# Antibody contacts on a DUF6908 protein from Halorientalis persicus

The target was a DUF6908 domain-containing protein from Halorientalis persicus. Its site spanned helices, strands and loops, mixing aromatic and charged side chains.

Target sequence: MQFPMGTIRQILAAHGIDSIDDLEVNDPVTVSPPAFEDLTIERIGDDLVAVGHYYIQRGDQMCDPEITFKETDDRWRPVEYIHHPLGKQRFDESGLMEVQQFISSWDSRLEKQGFVRAAEQDANSGEEQS

The binder was an antibody Fv, its heavy (HC) and light (LC) chains each numbered sequentially.

Starting sequences: VH: EVQLVESGGGLIQPGGSLRLSCVVSGFSVNFHAMSWIRQAPGKGLEWVSVIDPIGDTDYADSVKGRFTISRDSSQNTLYLQMNSLRAEDTAVYYCARIKFFDIAWGQGTLVTVSS VL: DIQMTQSPSPLSASVGDRVTITCQASQDIGNRLNWYQQKPGKAPKLLIHDADSLQAGVPSRFSGSGSGTDFTFTISSLQPEDIATYYCQQRKDSPLTFGGGTKVEIK

This is the structural model for those sequences.
Amino acid sequence: MQFPMGTIRQILAAHGIDSIDDLEVNDPVTVSPPAFEDLTIERIGDDLVAVGHYYIQRGDQMCDPEITFKETDDRWRPVEYIHHPLGKQRFDESGLMEVQQFISSWDSRLEKQGFVRAAEQDANSGEEQS
Amino acid sequence: EVQLVESGGGLIQPGGSLRLSCVVSGFSVNFHAMSWIRQAPGKGLEWVSVIDPIGDTDYADSVKGRFTISRDSSQNTLYLQMNSLRAEDTAVYYCARIKFFDIAWGQGTLVTVSS
Amino acid sequence: DIQMTQSPSPLSASVGDRVTITCQASQDIGNRLNWYQQKPGKAPKLLIHDADSLQAGVPSRFSGSGSGTDFTFTISSLQPEDIATYYCQQRKDSPLTFGGGTKVEIK
């Protein structure tokens, strides 16, 4: 079975990113649909990808929320959850089972809200420049 | 447009139970922190309970063990189950969405606990 | 729980006066403090977030300052429409507790 965040894969593919190795560390992909909060996908370590909605507070990036995935053999395991509005953080290297239902709902909602289409429009604008 | 509409308030005797509902629109109830906040007549605001996106809950000490926050994402509804009600639980109960550092409030529903 | 102590309560002032409300947290909350305005029969309205950041559409006569444990909310020139109760709220840790409120009245 493919990665449970299938919408994230489609967003990355629209940017020419087929695997985590195609992402540079600290070089995020941000998708900004007109009616919804920005979604950011960022490689933060060799096998770590953070996915979240963020805002800036006095120069600091704040998470609402962020899920960090550990990638092994093209599978993404959630290992960290950060929710700054309530000051919450959870970490489990073996996998955060309590976030699975949220991830599934989030993936479906991102697709319905047009994040793939927004990512495709971003890629088309970049192609015109290159 | 973001809307939060509370219902289920009313007059109840001490020791009774009541369930409040908050139907939300313009966002999904499970993608943001959701909270109940109450205000006794002529008094200040008191935080009651919160549920975060992954389902973690927390309660004010004054209601812990008696109140339960929950949600149903298929009905886009937040709930507050209130058991063993006391006179000091008399208040307007507001449903609230916590997003980033903003709070969106409902209009409130009145709960009166009186013999 | 983090306790929030707000003063004065109540407060009477004349139109045009500078109004100052203070809020003190029982422990360091950084700048994780909001200010709300509540008019009778209405839900509270957010005016200032993160101690000093004004919400869009809020008049510039409202301001906030402070960090750590001591915070100040100011109305530079009180207007008749500013009659309301004002609350601080900490957003550092759950439960997200409120101050006791300051009812502002016109003399």
């Amino acid at each position: 079975m493919q990665f449970p965040m299938g919408t994230i894969r489609q967003i990355l593919a629209a940017h020419g990113i087929d695997s985590i190795d195609d992402l540079e560390v600290n070089d995020p992909v941000t998708v900004s649909p007109p009616a919804f909060e920005d979604l950011t996908i960022e490689r933060i370590g060799d096998d770590l990808v953070a996915v979240g909605h963020y805002y800036i507070q006095r120069g600091d990036q704040m998470c609402d929320p962020e899920i960090t995935f550990k990638e092994t053999d093209d599978r993404w395991r959630p290992v960290e959850y950060i929710h700054h509005p309530l000051g919450k953080q959870r970490f489990d290297e073996s996998g955060l089972m309590e976030v699975q239902q949220f991830i599934s709902s989030w993936d479906s909602r991102l697709e319905k809200q047009g994040f793939v289409r927004a990512a495709e429009q971003d890629a088309n604008s970049g192609e015109e420049q290159s | 447009e973001v809307q939060l509409v509370e219902s289920g308030g009313g007059l109840i005797q001490p020791g009774g139970s009541l369930r409040l509902s908050c139907v939300v629109s313009g966002f999904s109830v499970n993608f943001h922190a959701m909270s109940w906040i109450r205000q006794a007549p002529g008094k200040g605001l008191e935080w009651v309970s919160v549920i975060d996106p992954i389902g973690d809950t927390d309660y004010a000490d004054s209601v812990k063990g008696r109140f339960t926050i929950s949600r149903d994402s298929s009905q886009n509804t937040l709930y507050l189950q209130m058991n063993s009600l006391r006179a000091e639980d008399t208040a307007v109960y507001y449903c609230a969405r916590i997003k980033f550092f903003d709070i969106a409030w409902g209009q409130g529903t009145l709960v009166t606990v009186s013999s | 729980d983090i306790q929030m102590t707000q003063s004065p309560s109540p407060l009477s002032a004349s139109v045009g006066d500078r109004v100052t409300i203070t809020c003190q947290a029982s422990q360091d909350i950084g700048n994780r403090l909001n200010w709300y305005q509540q008019k009778p029969g209405k839900a509270p309205k957010l005016l200032i977030h993160d101690a000093d950041s004004l919400q869009a559409g809020v008049p510039s006569r409202f301001s906030g300052s402070g960090s750590g444990t001591d915070f100040t909310f100011t109305i530079s020139s009180l207007q008749p429409e500013d009659i309301a109760t004002y609350y601080c709220q900490q957003r550092k840790d759950s439960p997200l507790t409120f101050g006791g409120g300051t009812k502002v009245e016109i003399k």

All structures and changes in binding were computed rather than measured. Each step edited the best design so far, termed the parent.

## The heavy-chain loops and neighbouring light chain

Step 1, HC D52H, replaced an aspartate that hydrogen-bonded to target Tyr81 and salt-bridged to Lys88. The mutant was classified, by prediction, as strongly affinity-reducing. No reliable pose emerged, perhaps because histidine removed the charge facing the lysine.

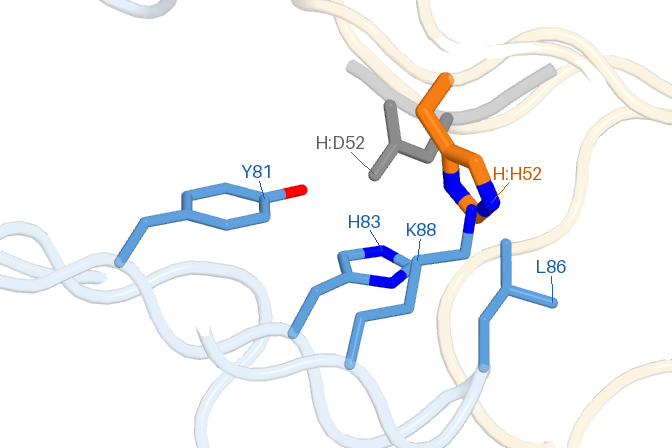
HC D52H overlaid on the parent's pose, old side chain gray and new orange, with target Tyr81 and Lys88 in blue. Here and below, any dashes link polar atoms that lie close in one sampled model; the discussion ignores those that don't recur across predictions.

Step 2 combined HC S28D and HC A33M, where serine had touched target Arg109 and alanine target Leu86. For predicted binding, the pair was very harmful. The complex could not be placed confidently; methionine may have crowded Leu86, but its effect was not isolated.

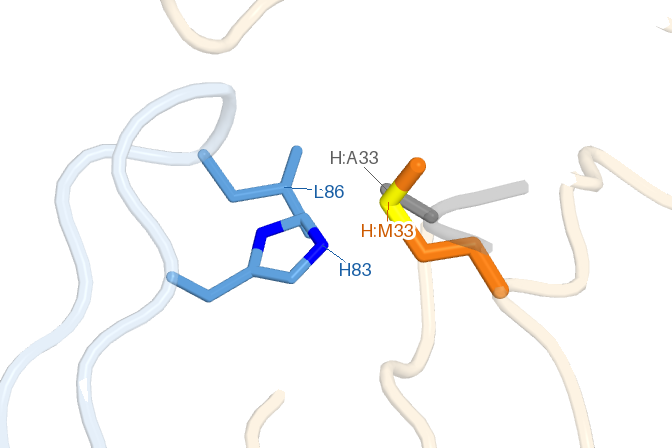
HC A33M beside target His83 and Leu86.

Step 3 made HC I98W and HC F100Y. The isoleucine had grazed target Pro85 and Leu86, while the phenylalanine lay against target Glu37, Tyr55 and Asp64. Judged against the parent, the modelled hold was far looser. Without a dependable pose, added bulk remained only a possible cause.

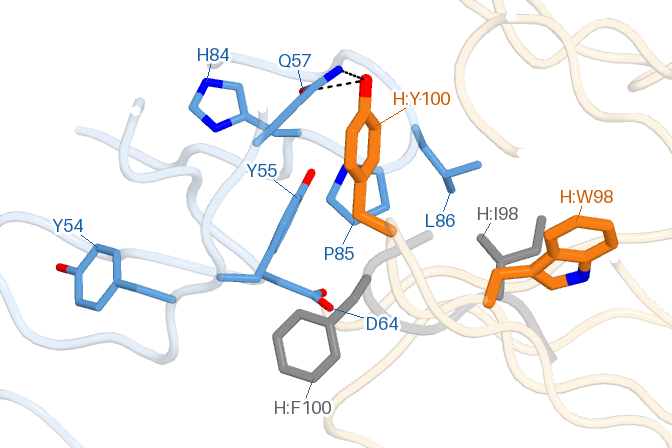
HC I98W and F100Y among target Tyr55, Asp64, Pro85 and Leu86.

Step 4 paired HC A33P, at the contact with target Leu86, with LC R32T, replacing an arginine hydrogen-bonded to the backbone of target His84. The binder was predicted to end up binding far worse. Its placement was uncertain, and either a distorted loop or the missing arginine could have been responsible.

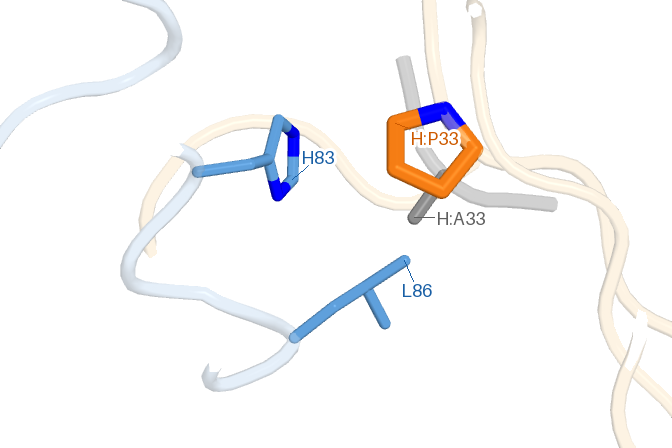
HC A33P near target His83 and Leu86.

Step 5, HC D52E, lengthened the acid facing target Tyr81 and Lys88. In terms of computed binding, this was a step backward. Glutamate exchanged those partners for target Arg90, and HC Phe100 lost its contacts with target Glu37 and Asp64. Together with the histidine result, this suggested that reach mattered as well as charge.

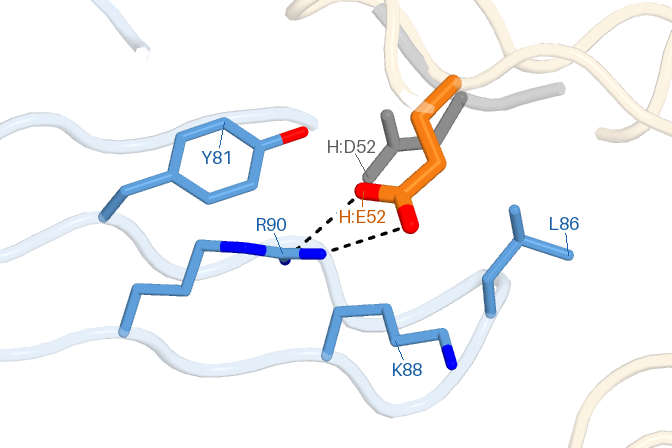
HC D52E with target Tyr81, Lys88 and Arg90.

## The helical face and adjoining strands

Step 6, HC F31L, altered a ring resting on target Phe102, Trp106 and Arg109. The predicted classification was strongly affinity-enhancing, and the variant became the parent. Leucine kept those neighbours and added Ser105, while HC Asp52 settled against target Lys88 and LC Asn31 lost a hydrogen bond to target Gln57. A flexible aliphatic chain probably fitted this helix better than a flat ring.

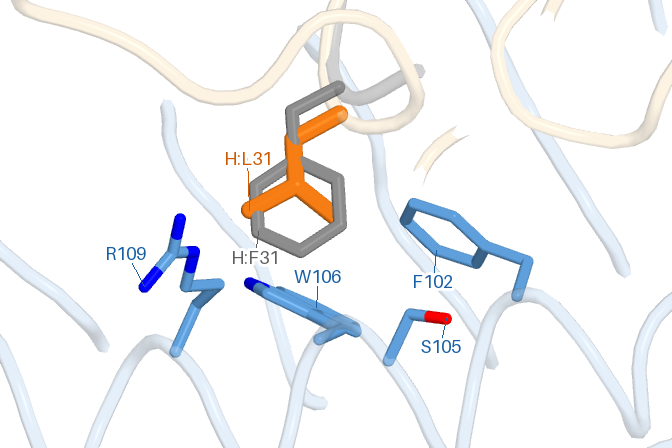
HC F31L against target Phe102, Ser105, Trp106 and Arg109.

Step 7 made HC S28D alone, replacing a serine that touched and hydrogen-bonded to target Arg109. For modelled binding, the edit was harmful. Aspartate formed a salt bridge with that arginine, but HC Leu31 lost target Phe102 and Arg109, and HC Asn30 its hydrogen bond to target Ser105. The ion pair apparently did not repay these losses.

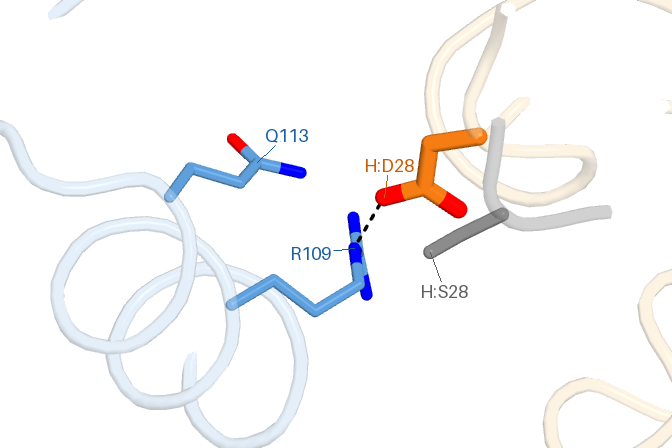
HC S28D beside target Arg109 and Gln113.

Step 8 joined HC I54F and LC L96Y. The isoleucine had nestled against target Tyr81, Val99 and Phe102, and the leucine against target Leu86. Relative to the parent, the expected hold was much looser. No trustworthy pose resulted; either ring may have overfilled a space suited to an aliphatic residue.

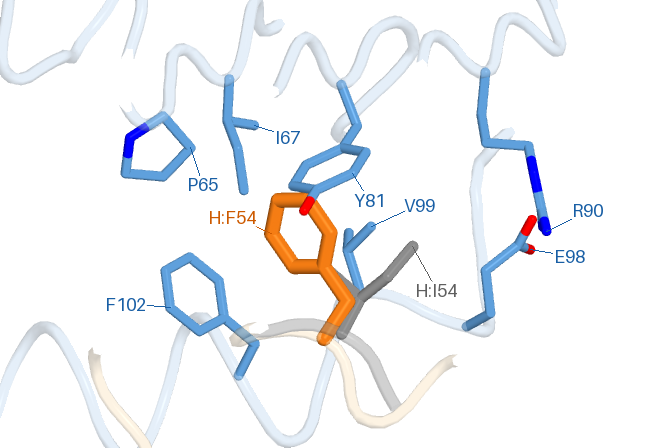
HC I54F overlaid on the parent's pose, with target Tyr81, Val99 and Phe102.

## CDR-H3, CDR-H1 and the surface from Glu37 to Arg109

Step 9, HC F100S, removed the ring lying on target Glu37, Tyr55 and Asp64. Predicted binding showed neither gain nor loss, and the parent was retained. Serine preserved the Tyr55 contact and the backbone hydrogen bond to Asp64, implying that the ring was dispensable.

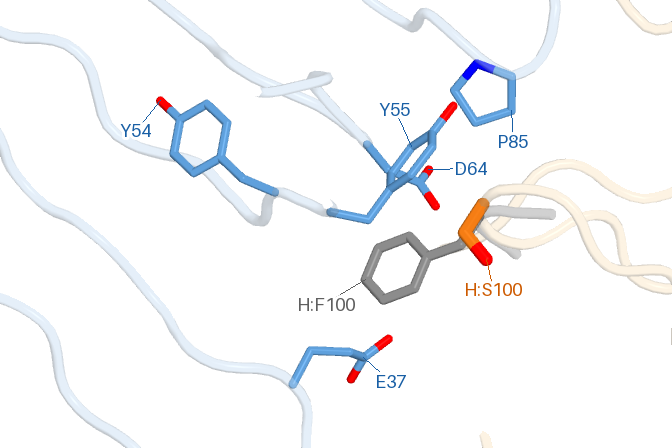
HC F100S with target Glu37, Tyr55 and Asp64.

Step 10, HC L31V, shortened the side chain spanning target Phe102, Ser105, Trp106 and Arg109. The mutant was classed as affinity-reducing in the model. Valine reached only Trp106 and, despite new hydrogen bonds elsewhere, CDR-H3 lost packing against target Glu37. Valine seemed too short for the surface that leucine covered.

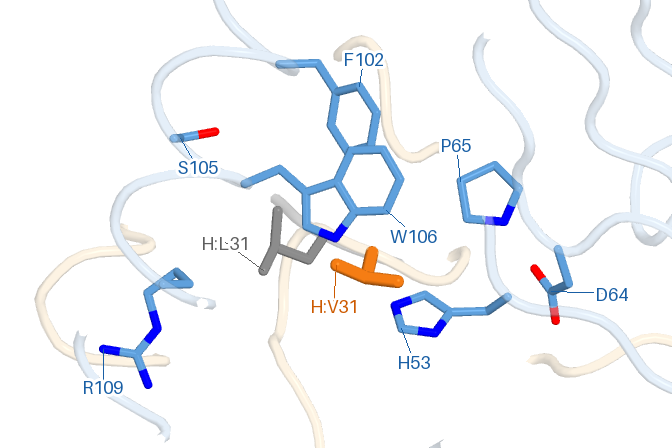
HC L31V facing target Phe102, Ser105, Trp106 and Arg109.

Step 11 introduced HC N30D and LC N31Y, whose asparagines had respectively hydrogen-bonded to target Ser105 and touched target Arg58. For predicted binding the pair was beneficial, and both were carried forward. HC Asp30 salt-bridged to target Arg109, LC Tyr31 stayed against Arg58, and LC Ser94 gained a main-chain hydrogen bond with target Leu86. An acid and an aromatic ring can each complement arginine, so either might have helped.

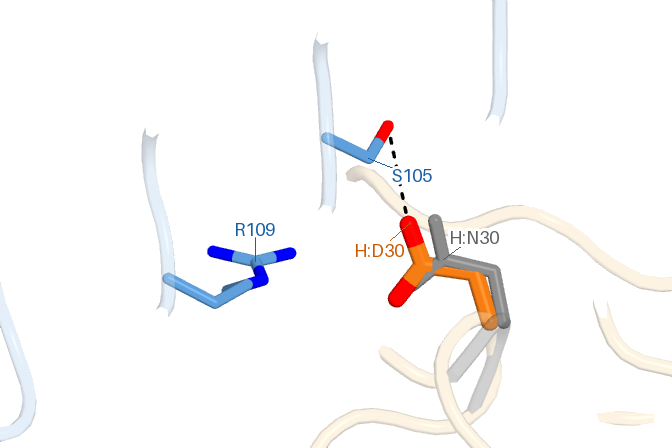
HC N30D near target Ser105 and Arg109.

Step 12 combined HC S28D, at the contact with target Arg109, and HC F100K, replacing the ring on target Glu37, Tyr55 and Asp64. The computed hold was firmer, making this the parent. HC Asp28 salt-bridged to Arg109, and HC Lys100 to Glu37 while keeping Tyr55 and the backbone bond to Asp64. Further bridges linked HC Asp56 to target Lys88 and LC Asp50 to target Arg58. Since S28D alone had been unfavourable, the lysine or the changed background may have made the difference.

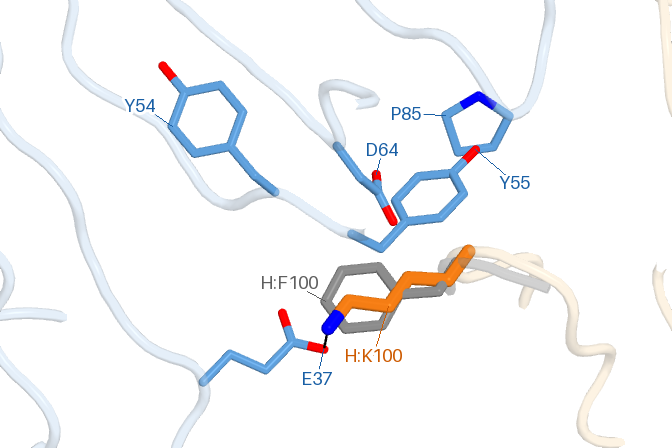
HC F100K with target Glu37, Tyr55 and Asp64.

Step 13 made HC K100R and LC R91K, replacing the lysine paired with target Glu37 and an arginine that only brushed target Pro85. The binder was expected to bind far worse. HC Arg100 hydrogen-bonded to the backbone of target Tyr54 but lacked the Glu37 bridge, while LC Asp50 lost its bridge to target Arg58 and LC Ser94 left target Leu86. These losses plausibly contributed, though neither edit could be singled out.

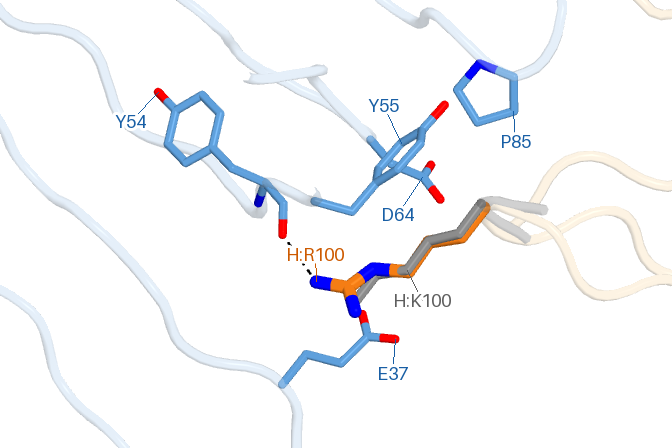
HC K100R among target Glu37, Tyr54, Tyr55 and Asp64.

Step 14, HC D28P with HC K100P, replaced the residues bridging to target Arg109 and Glu37. In modelled binding this was neither an advance nor a setback, and the parent stood. HC Pro28 touched target Arg109 and HC Pro100 target Tyr55, without the bridges or the backbone bond to Asp64. The contacts did not explain this tolerance.

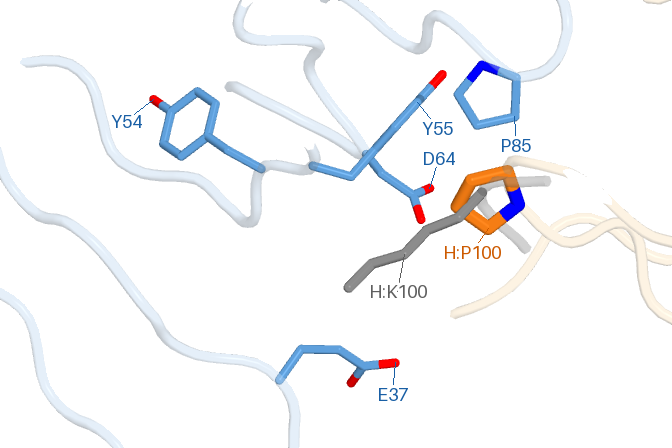
HC K100P near target Glu37, Tyr55 and Asp64.

## The assembled interface

The best design came from step 12 and carried HC S28D, N30D, F31L and F100K with LC N31Y. It was predicted to bind far better than the start. In its confidently modelled interface, HC Asp30 hydrogen-bonded to target Ser105, leaving target Arg109 paired with HC Asp28.

Final sequences: VH: EVQLVESGGGLIQPGGSLRLSCVVSGFDVDLHAMSWIRQAPGKGLEWVSVIDPIGDTDYADSVKGRFTISRDSSQNTLYLQMNSLRAEDTAVYYCARIKKFDIAWGQGTLVTVSS VL: DIQMTQSPSPLSASVGDRVTITCQASQDIGYRLNWYQQKPGKAPKLLIHDADSLQAGVPSRFSGSGSGTDFTFTISSLQPEDIATYYCQQRKDSPLTFGGGTKVEIK

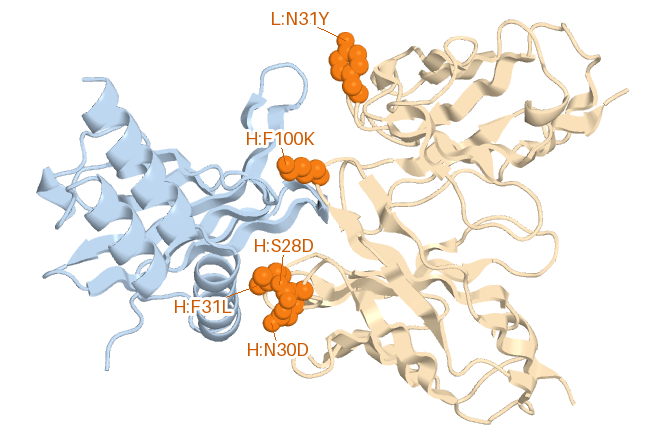
The final complex, target pale blue and binder pale orange, with side chains differing from the start as orange spheres.

The predictions most clearly favoured leucine at HC 31, over phenylalanine or valine, against target Phe102 and Trp106, and aspartate at HC 52, over histidine or glutamate, facing target Tyr81 and Lys88. In combination, they also favoured acids at HC 28 and 30 near target Arg109, lysine at HC 100 near target Glu37, and tyrosine at LC 31 on target Arg58, although HC 28 and 100 tolerated uncharged residues. They disfavoured enlarging the hydrophobic residues around target Leu86 and Val99 (HC Ala33, Ile54 and Ile98, and LC Leu96), though only paired edits tested this. They also argued against gaining a salt bridge at the expense of neighbouring packing.